# Substitutions in a minibinder against an Acidovorax DUF4142 protein

The target is a DUF4142 domain-containing protein from Acidovorax sp. Leaf160. Its site is a helical surface formed by two stretches far apart in sequence.

Target sequence: MLAAAPAWSQKPLTRALTPQESHFLDTAARNGLAEIAAARLAQGKARTTEVRAFAQQMADDHAVVNRELASLATARSHALPRTPDAAQQAQIERMAPLAPEAFERQYVEVLGVQAHRASVALFEQVERSTQDRDIQEFAARTLLNLRRHLELSQSLHQALSGKHGG

Starting minibinder, 82 residues: MSEEVRRKLRRILEIFEEAKEIYEETGDEDEAYKYFSERVHKILDGEENEDVAVAAIKILANASYEELAERALRYIRELLSR

The two are predicted to dock like this:
Amino acid sequence: MLAAAPAWSQKPLTRALTPQESHFLDTAARNGLAEIAAARLAQGKARTTEVRAFAQQMADDHAVVNRELASLATARSHALPRTPDAAQQAQIERMAPLAPEAFERQYVEVLGVQAHRASVALFEQVERSTQDRDIQEFAARTLLNLRRHLELSQSLHQALSGKHGG
Amino acid sequence: MSEEVRRKLRRILEIFEEAKEIYEETGDEDEAYKYFSERVHKILDGEENEDVAVAAIKILANASYEELAERALRYIRELLSR
Repeated sequence: MLAAAPAWSQKPLTRALTPQESHFLDTAARNGLAEIAAARLAQGKARTTEVRAFAQQMADDHAVVNRELASLATARSHALPRTPDAAQQAQIERMAPLAPEAFERQYVEVLGVQAHRASVALFEQVERSTQDRDIQEFAARTLLNLRRHLELSQSLHQALSGKHGG
Repeated sequence: MSEEVRRKLRRILEIFEEAKEIYEETGDEDEAYKYFSERVHKILDGEENEDVAVAAIKILANASYEELAERALRYIRELLSR
């Protein structure tokens, strides 16, 4: 007698997170929260149209990434951080009083280029090392977008560097 | 929406189609993206219209040609339909 399997019975068994996988989920979540917070500040402070458009896209894309992180974490009974870490918060606080031109340079350099380099490295490491298929597939998909974010950040950083004299 | 803005949005769509043809002929996604990225960045550089800048950034930020298209191209086509 063949019984039809319910959809939930076809799910792979979720095993306990390794310390490296827990670290990935927490760090990725904090990185996304920092990007969103800085992007919201940039939407109000930046005067260059392309920087405002970039900030809007960063807020949108990192919100999607963090929703997927939340789904992965919940399925594994893992609570995610709800705020950026102290160093990330301090970076954002130091940008907040800057005049618009200086703010744009710092935002694109720090949250655009530097933060995305770090996120690419983080996601590449977990993609290589995890035996959790859902985390691996999530990392592989997200890396495609993070690399495009990095390339775009580098192009904007270069454009902004060409605009200040000296 | 002005005629110049419409022309820029249509140009982004044309550049995407040109890049798609490169991908279909070569199988090289990086070559196709480089072609696309260089030309869209010329439109984006110094752009003061927010619709054009948002459209350019959306399509530049996407991951691959299959996944690039759907949201960003729909957004551009919706703007053009107004």

All structures here are computed, and each outcome is inferred from how a structure prediction model rates the interface, not from measurement. Each variant is made from and compared with the parent sequence, the best design so far. Residues belong to the binder unless marked as the target's.

## E50->Q

E50, in helix 3, grazes target T49. What does removing its charge do?

Prediction: The variant scores below the parent sequence and is dropped. Q50 only brushes target T49, R52, A53 and Q56. An acid may be better suited to the positive target R52.

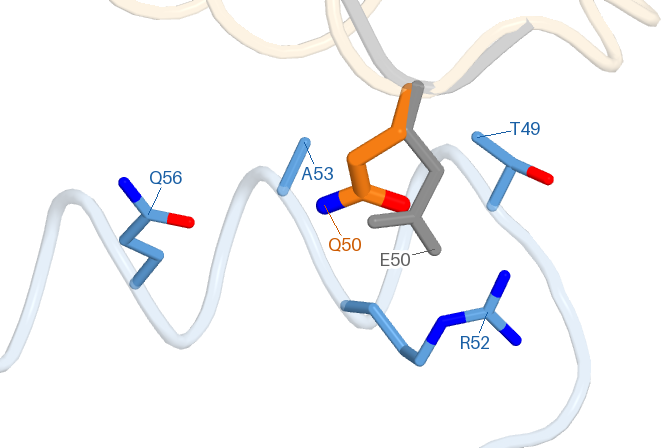
E50->Q with target T49, R52, A53 and Q56, showing the old side chain gray, the new orange and target residues blue. Here and below, any dashes link polar atoms that lie close in one sampled model; only those that persist from model to model count as bonds in the text.

## E31->K and H41->M

In helix 2, E31 has no stable target contact, while H41 lightly touches target L152 and S155. How does replacing both turn out?

Prediction: Predicted binding is improved, and both substitutions are kept. M41 rests against target S155, and its flexible, nonpolar chain may suit the neighboring leucines, though neither substitution is tested alone.

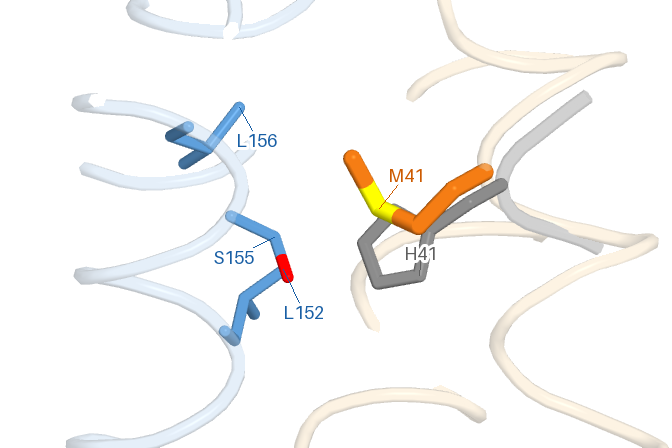
H41->M with target L152, S155 and L156.

## L44->D and E50->T

L44, in helix 2, lies against target E50, and the binder's own E50 grazes target T49 and R52. Can aspartate and threonine serve?

Prediction: The modelled interaction gets far weaker, and the pair is discarded. No reliable binding arrangement emerges. D44 could repel target E50, but losing the binder's glutamate may also contribute.

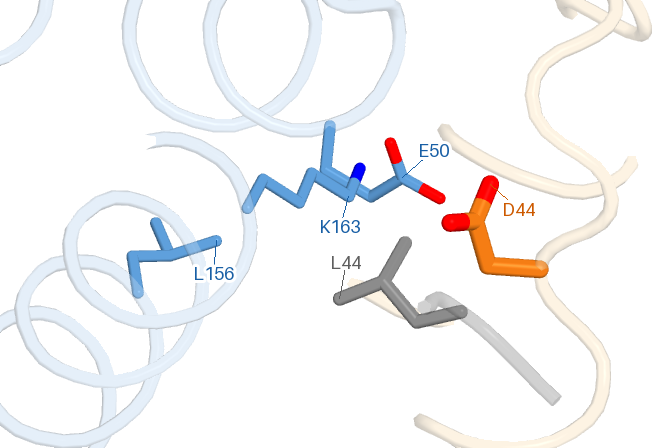
L44->D with target E50, L156 and K163.

## L60->S

L60, in helix 3, sits against target L152. What happens with a small polar residue?

Prediction: This is a poorer predicted binder, so leucine stays. S60 still meets target L152, E50 settles against target T49, and S64 gains hydrogen bonds to target R148 and the target L144 backbone. These apparently cannot replace leucine's nonpolar bulk.

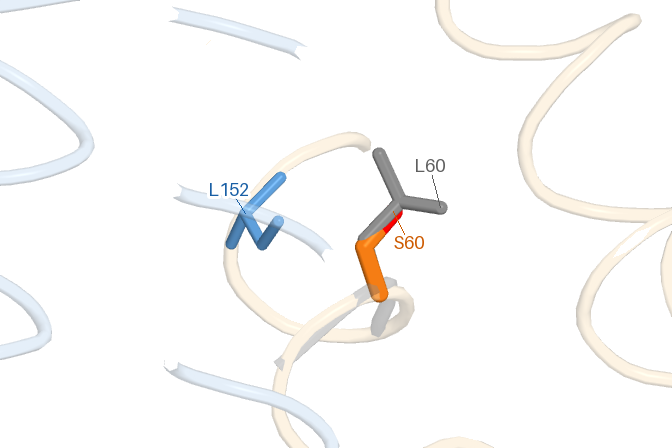
L60->S with target L152.

## E50->S and A53->L

In helix 3, E50 skims target T49 and R52, and A53 rests on target T49. What if one shrinks and the other grows?

Prediction: The variant scores far below the parent sequence and is dropped. It cannot be placed confidently on the target. Leucine may crowd a tight fit, though its effect is inseparable from losing the acid.

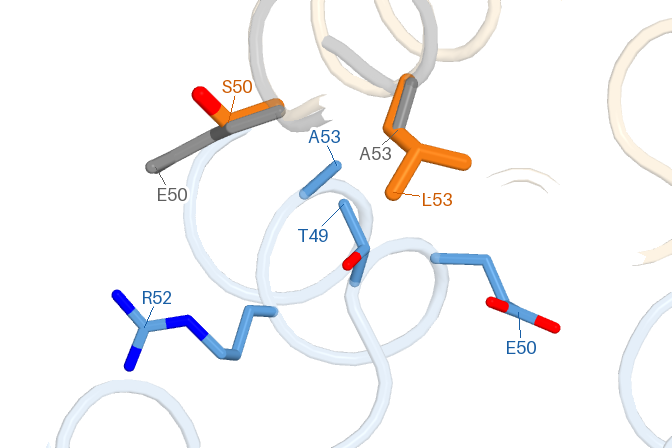
A53->L and E50->S overlaid on the earlier design's pose, with target T49, E50, R52 and A53.

## M41->K

M41 leans on target S155. How does a similarly long but charged side chain compare?

Prediction: Predicted binding is reduced, so methionine remains. K41 keeps the contact and hydrogen-bonds to target S155, while the G46 backbone bonds to target E50. A charge beside target L152 and L156 may cost more than these bonds return.

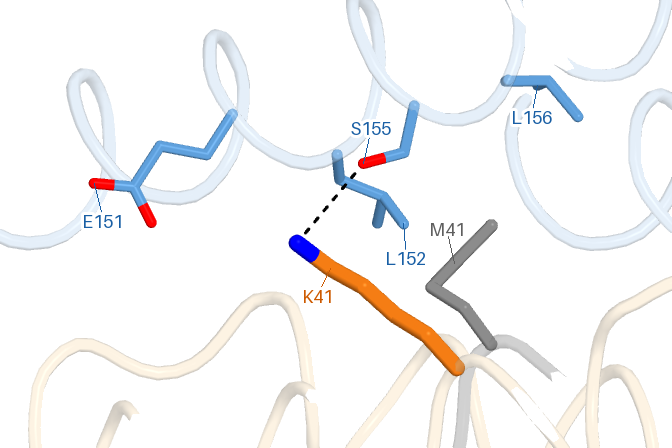
M41->K with target E151, L152, S155 and L156.

## L60->V and L68->N

L60 contacts target L152, and L68, in helix 4, just reaches target N145. What follows from shortening one and making the other polar?

Prediction: The pair is predicted to be deleterious and is not kept. V60 only grazes target R148 and L152, and N68 stays marginal at target N145. M41, G46 and S64 gain contacts. Looser packing at position 60 would fit the serine result, although N68 may share responsibility.

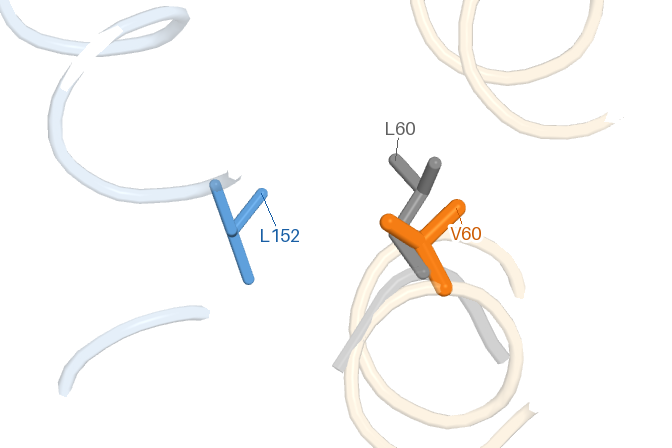
L60->V with target L152.

## E48->N and N49->D

In a loop, the E48 backbone hydrogen-bonds to target T49, which N49 brushes. Does shifting the negative charge along by one matter?

Prediction: Predicted binding is essentially unchanged, and the parent sequence stands. Both new residues skim target T49. A new salt bridge from D45 to target K163 may offset the lost backbone bond.

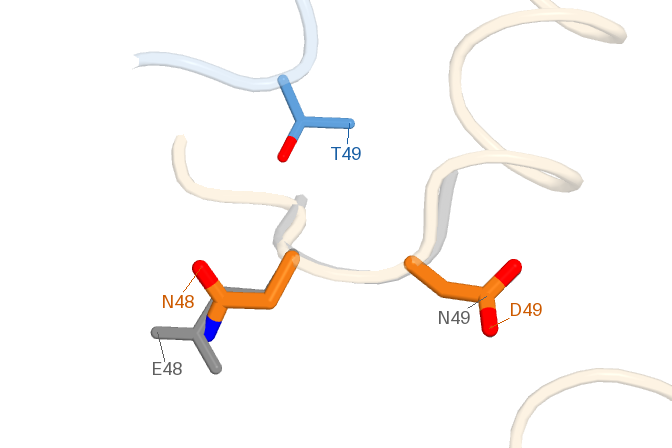
E48->N and N49->D with target T49.

## N62->Y

N62, in helix 3, lightly touches target Q57, D61 and N145. How does an aromatic ring fare here?

Prediction: The variant is a much poorer predicted binder and is set aside. Its position on the target is uncertain. Tyrosine may be too bulky for this polar patch.

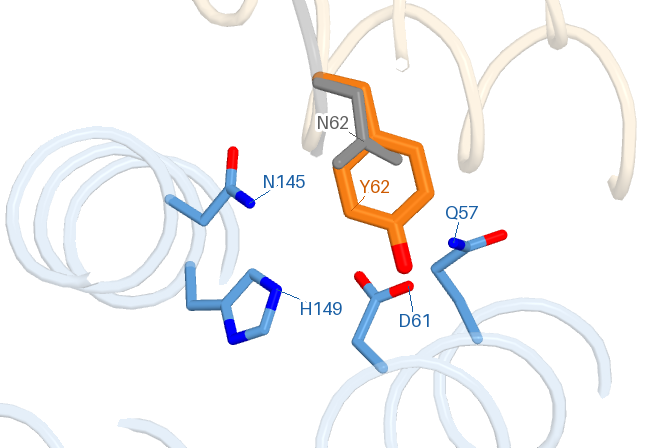
N62->Y overlaid on the earlier design's pose, with target Q57, D61, N145 and H149.

## Y33->H

Y33, in helix 2, lies against target R148 and E151. What does a smaller ring do?

Prediction: The substitution is predicted to be neutral and is not adopted. H33 still rests on target R148 and hydrogen-bonds to both partners. N62, S64 and Y65 gain contacts, while A61 leaves target Q57. Polar bonds perhaps balance the lost packing.

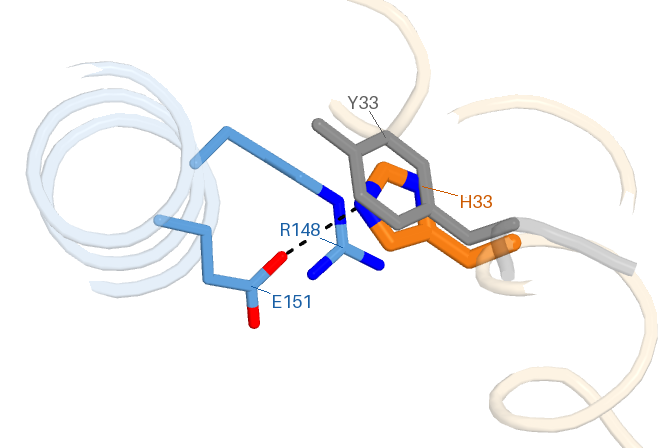
Y33->H with target R148 and E151.

## L68->Q

L68 makes only glancing contact with target N145. What does glutamine change?

Prediction: The modelled interaction gets stronger, and Q68 joins the parent sequence. Its contact with target N145 remains slight, while E50 settles onto target T49. An amide may suit the polar surroundings, but the contacts offer little explanation.

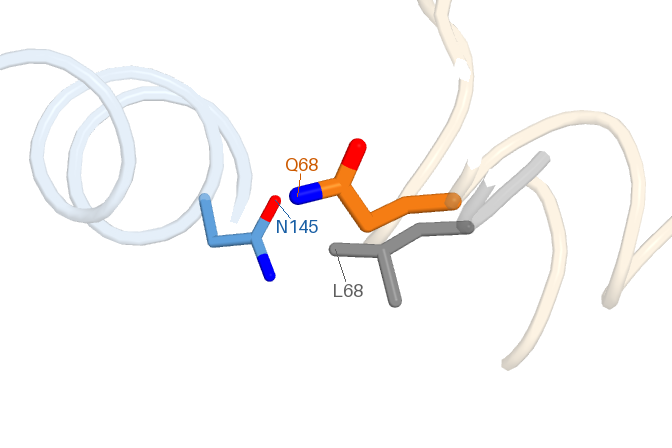
L68->Q with target N145.

## E21->R

E21, in helix 1, has no lasting target contact. Does reversing its charge register?

Prediction: The variant scores about level with the parent sequence, which is retained. R21 also lacks a steady partner, probably explaining the result, although S64 gains a hydrogen bond to target R148.

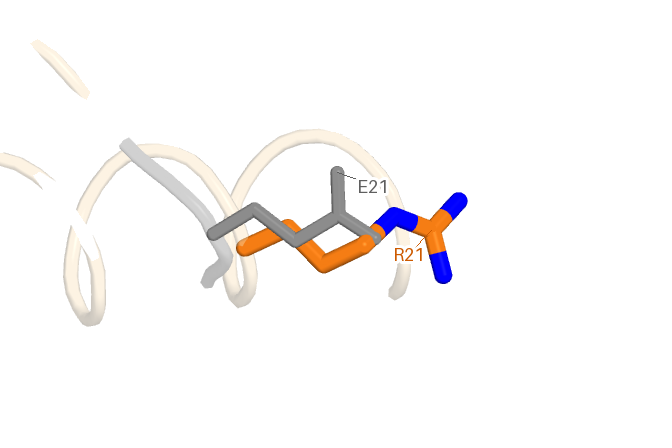
E21->R, with no target residue near enough to draw.

## Y65->N

Y65, in a loop, makes no consistent target contact. What comes of exchanging its ring for a small amide?

Prediction: The substitution is predicted to be beneficial and is carried forward. N65 brushes target N145, S64 hydrogen-bonds to target R148, and M41 reaches target L156. However, A61 leaves target Q57, and D30 nears the like-charged target E151. Removing the ring may let the binder seat better overall.

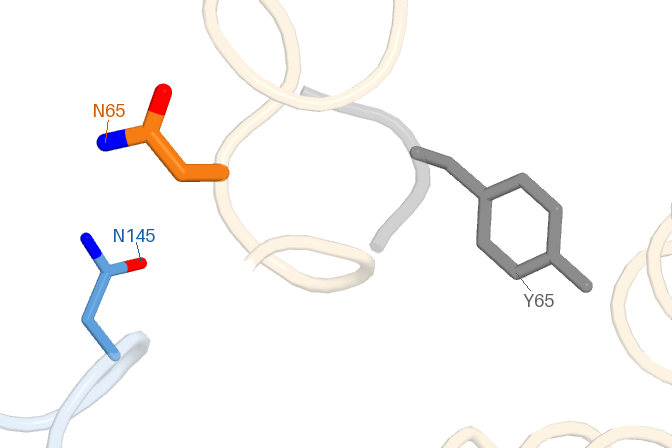
Y65->N with target N145, the old binder overlaid on the new pose.

## E47->Q

The backbone of loop residue E47 hydrogen-bonds to target T49. What if its side chain loses its charge?

Prediction: Predicted binding is sharply reduced, so E47 stays. No dependable pose is found. The contacts do not explain this, since glutamine offers the same backbone.

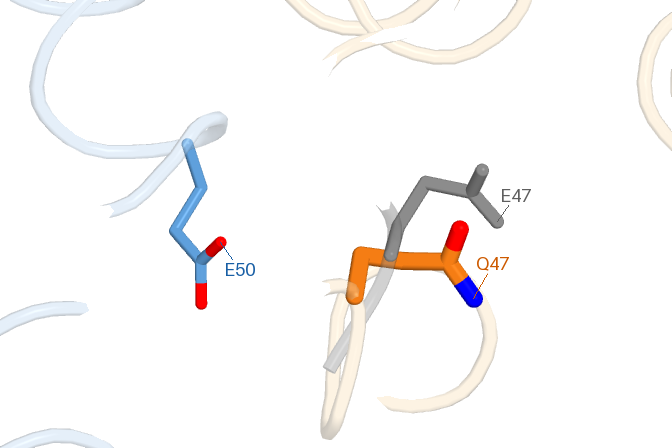
E47->Q overlaid on the earlier design's pose, with target E50.

## E48->T and S64->W

E48 grazes target T49, while loop residue S64 rests on target L144 and hydrogen-bonds to target R148. How do threonine and tryptophan compare?

Prediction: The modelled interaction gets weaker, and neither is kept. T48 still grazes target T49, but W64 merely brushes target R148. D30 loses its salt bridge to target R148, and N62 and Q68 lose hydrogen bonds to target N145. Tryptophan plausibly disrupts this network, though it is not tested alone.

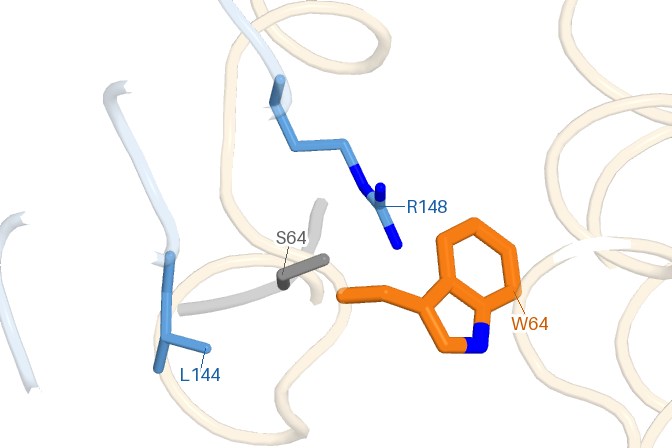
S64->W with target L144 and R148.

## D45->A

Loop residue D45 has no steady target partner in the parent sequence. What does trimming it do?

Prediction: The modelled interaction is about as strong as before, and D45 is retained. A45 only skims target E50, suggesting that this side chain matters little.

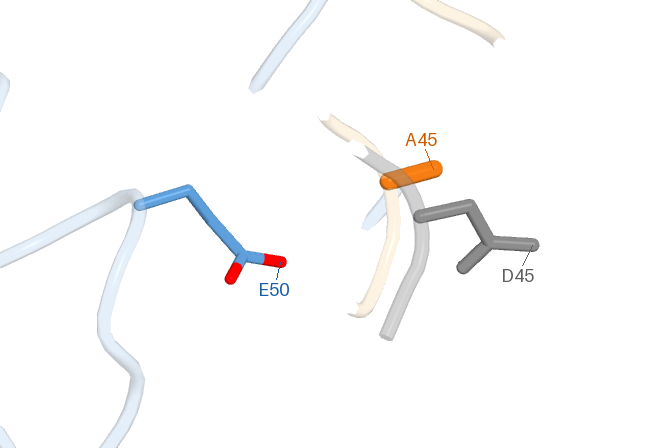
D45->A with target E50.

## F16->Y

F16, in helix 1, lacks a stable target contact. Does an added hydroxyl make a difference?

Prediction: Predicted binding is about the same, and the substitution is not kept. Y16 likewise finds no partner, probably because it lies outside the interface.

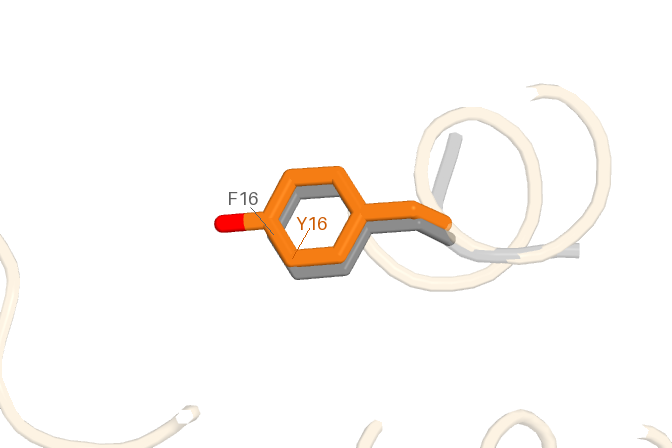
F16->Y, with no target residue near enough to draw.

## The final design

The best design carries E31->K, H41->M, Y65->N and L68->Q. It scores far above the start, with a confidently predicted interface.

Final sequence: MSEEVRRKLRRILEIFEEAKEIYEETGDEDKAYKYFSERVMKILDGEENEDVAVAAIKILANASNEEQAERALRYIRELLSR

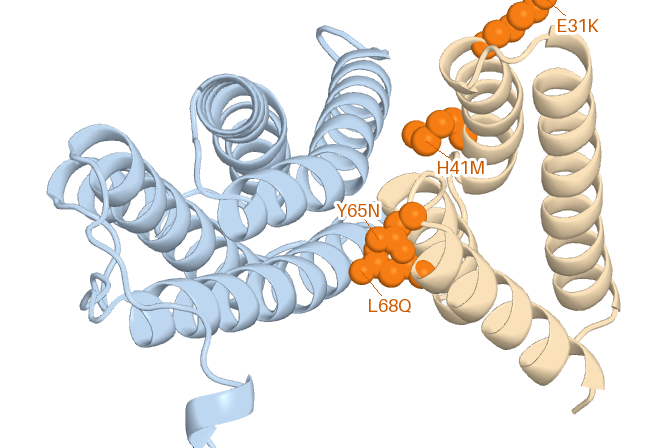
The final complex, with the target pale blue, the binder pale orange and side chains that differ from the start as orange spheres.

## What does this target want from a binder?

The predictions favor nonpolar side chains along the target's leucines: L60 on target L152, and M41 on target S155 and L156. I57, never varied, lies against target A53, Q57 and L152.

Beside this patch they favor a polar network. N62 and Q68 hydrogen-bond to target N145, while E29, D30 and S64 engage target R148. Position 33 accepts tyrosine or histidine, and position 65 prefers asparagine to tyrosine. Near target T49, they favor keeping E47, probably a small A53, and E50, which forms a salt bridge with target R52.

The predictions argue against bulk at position 62 and a small polar residue at 60. On evidence from paired substitutions only, they also disfavor bulk at 53 or 64 and an acid at 44. As lysine at 41 shows, extra hydrogen bonds need not improve predicted binding when they come at the cost of a nonpolar side chain.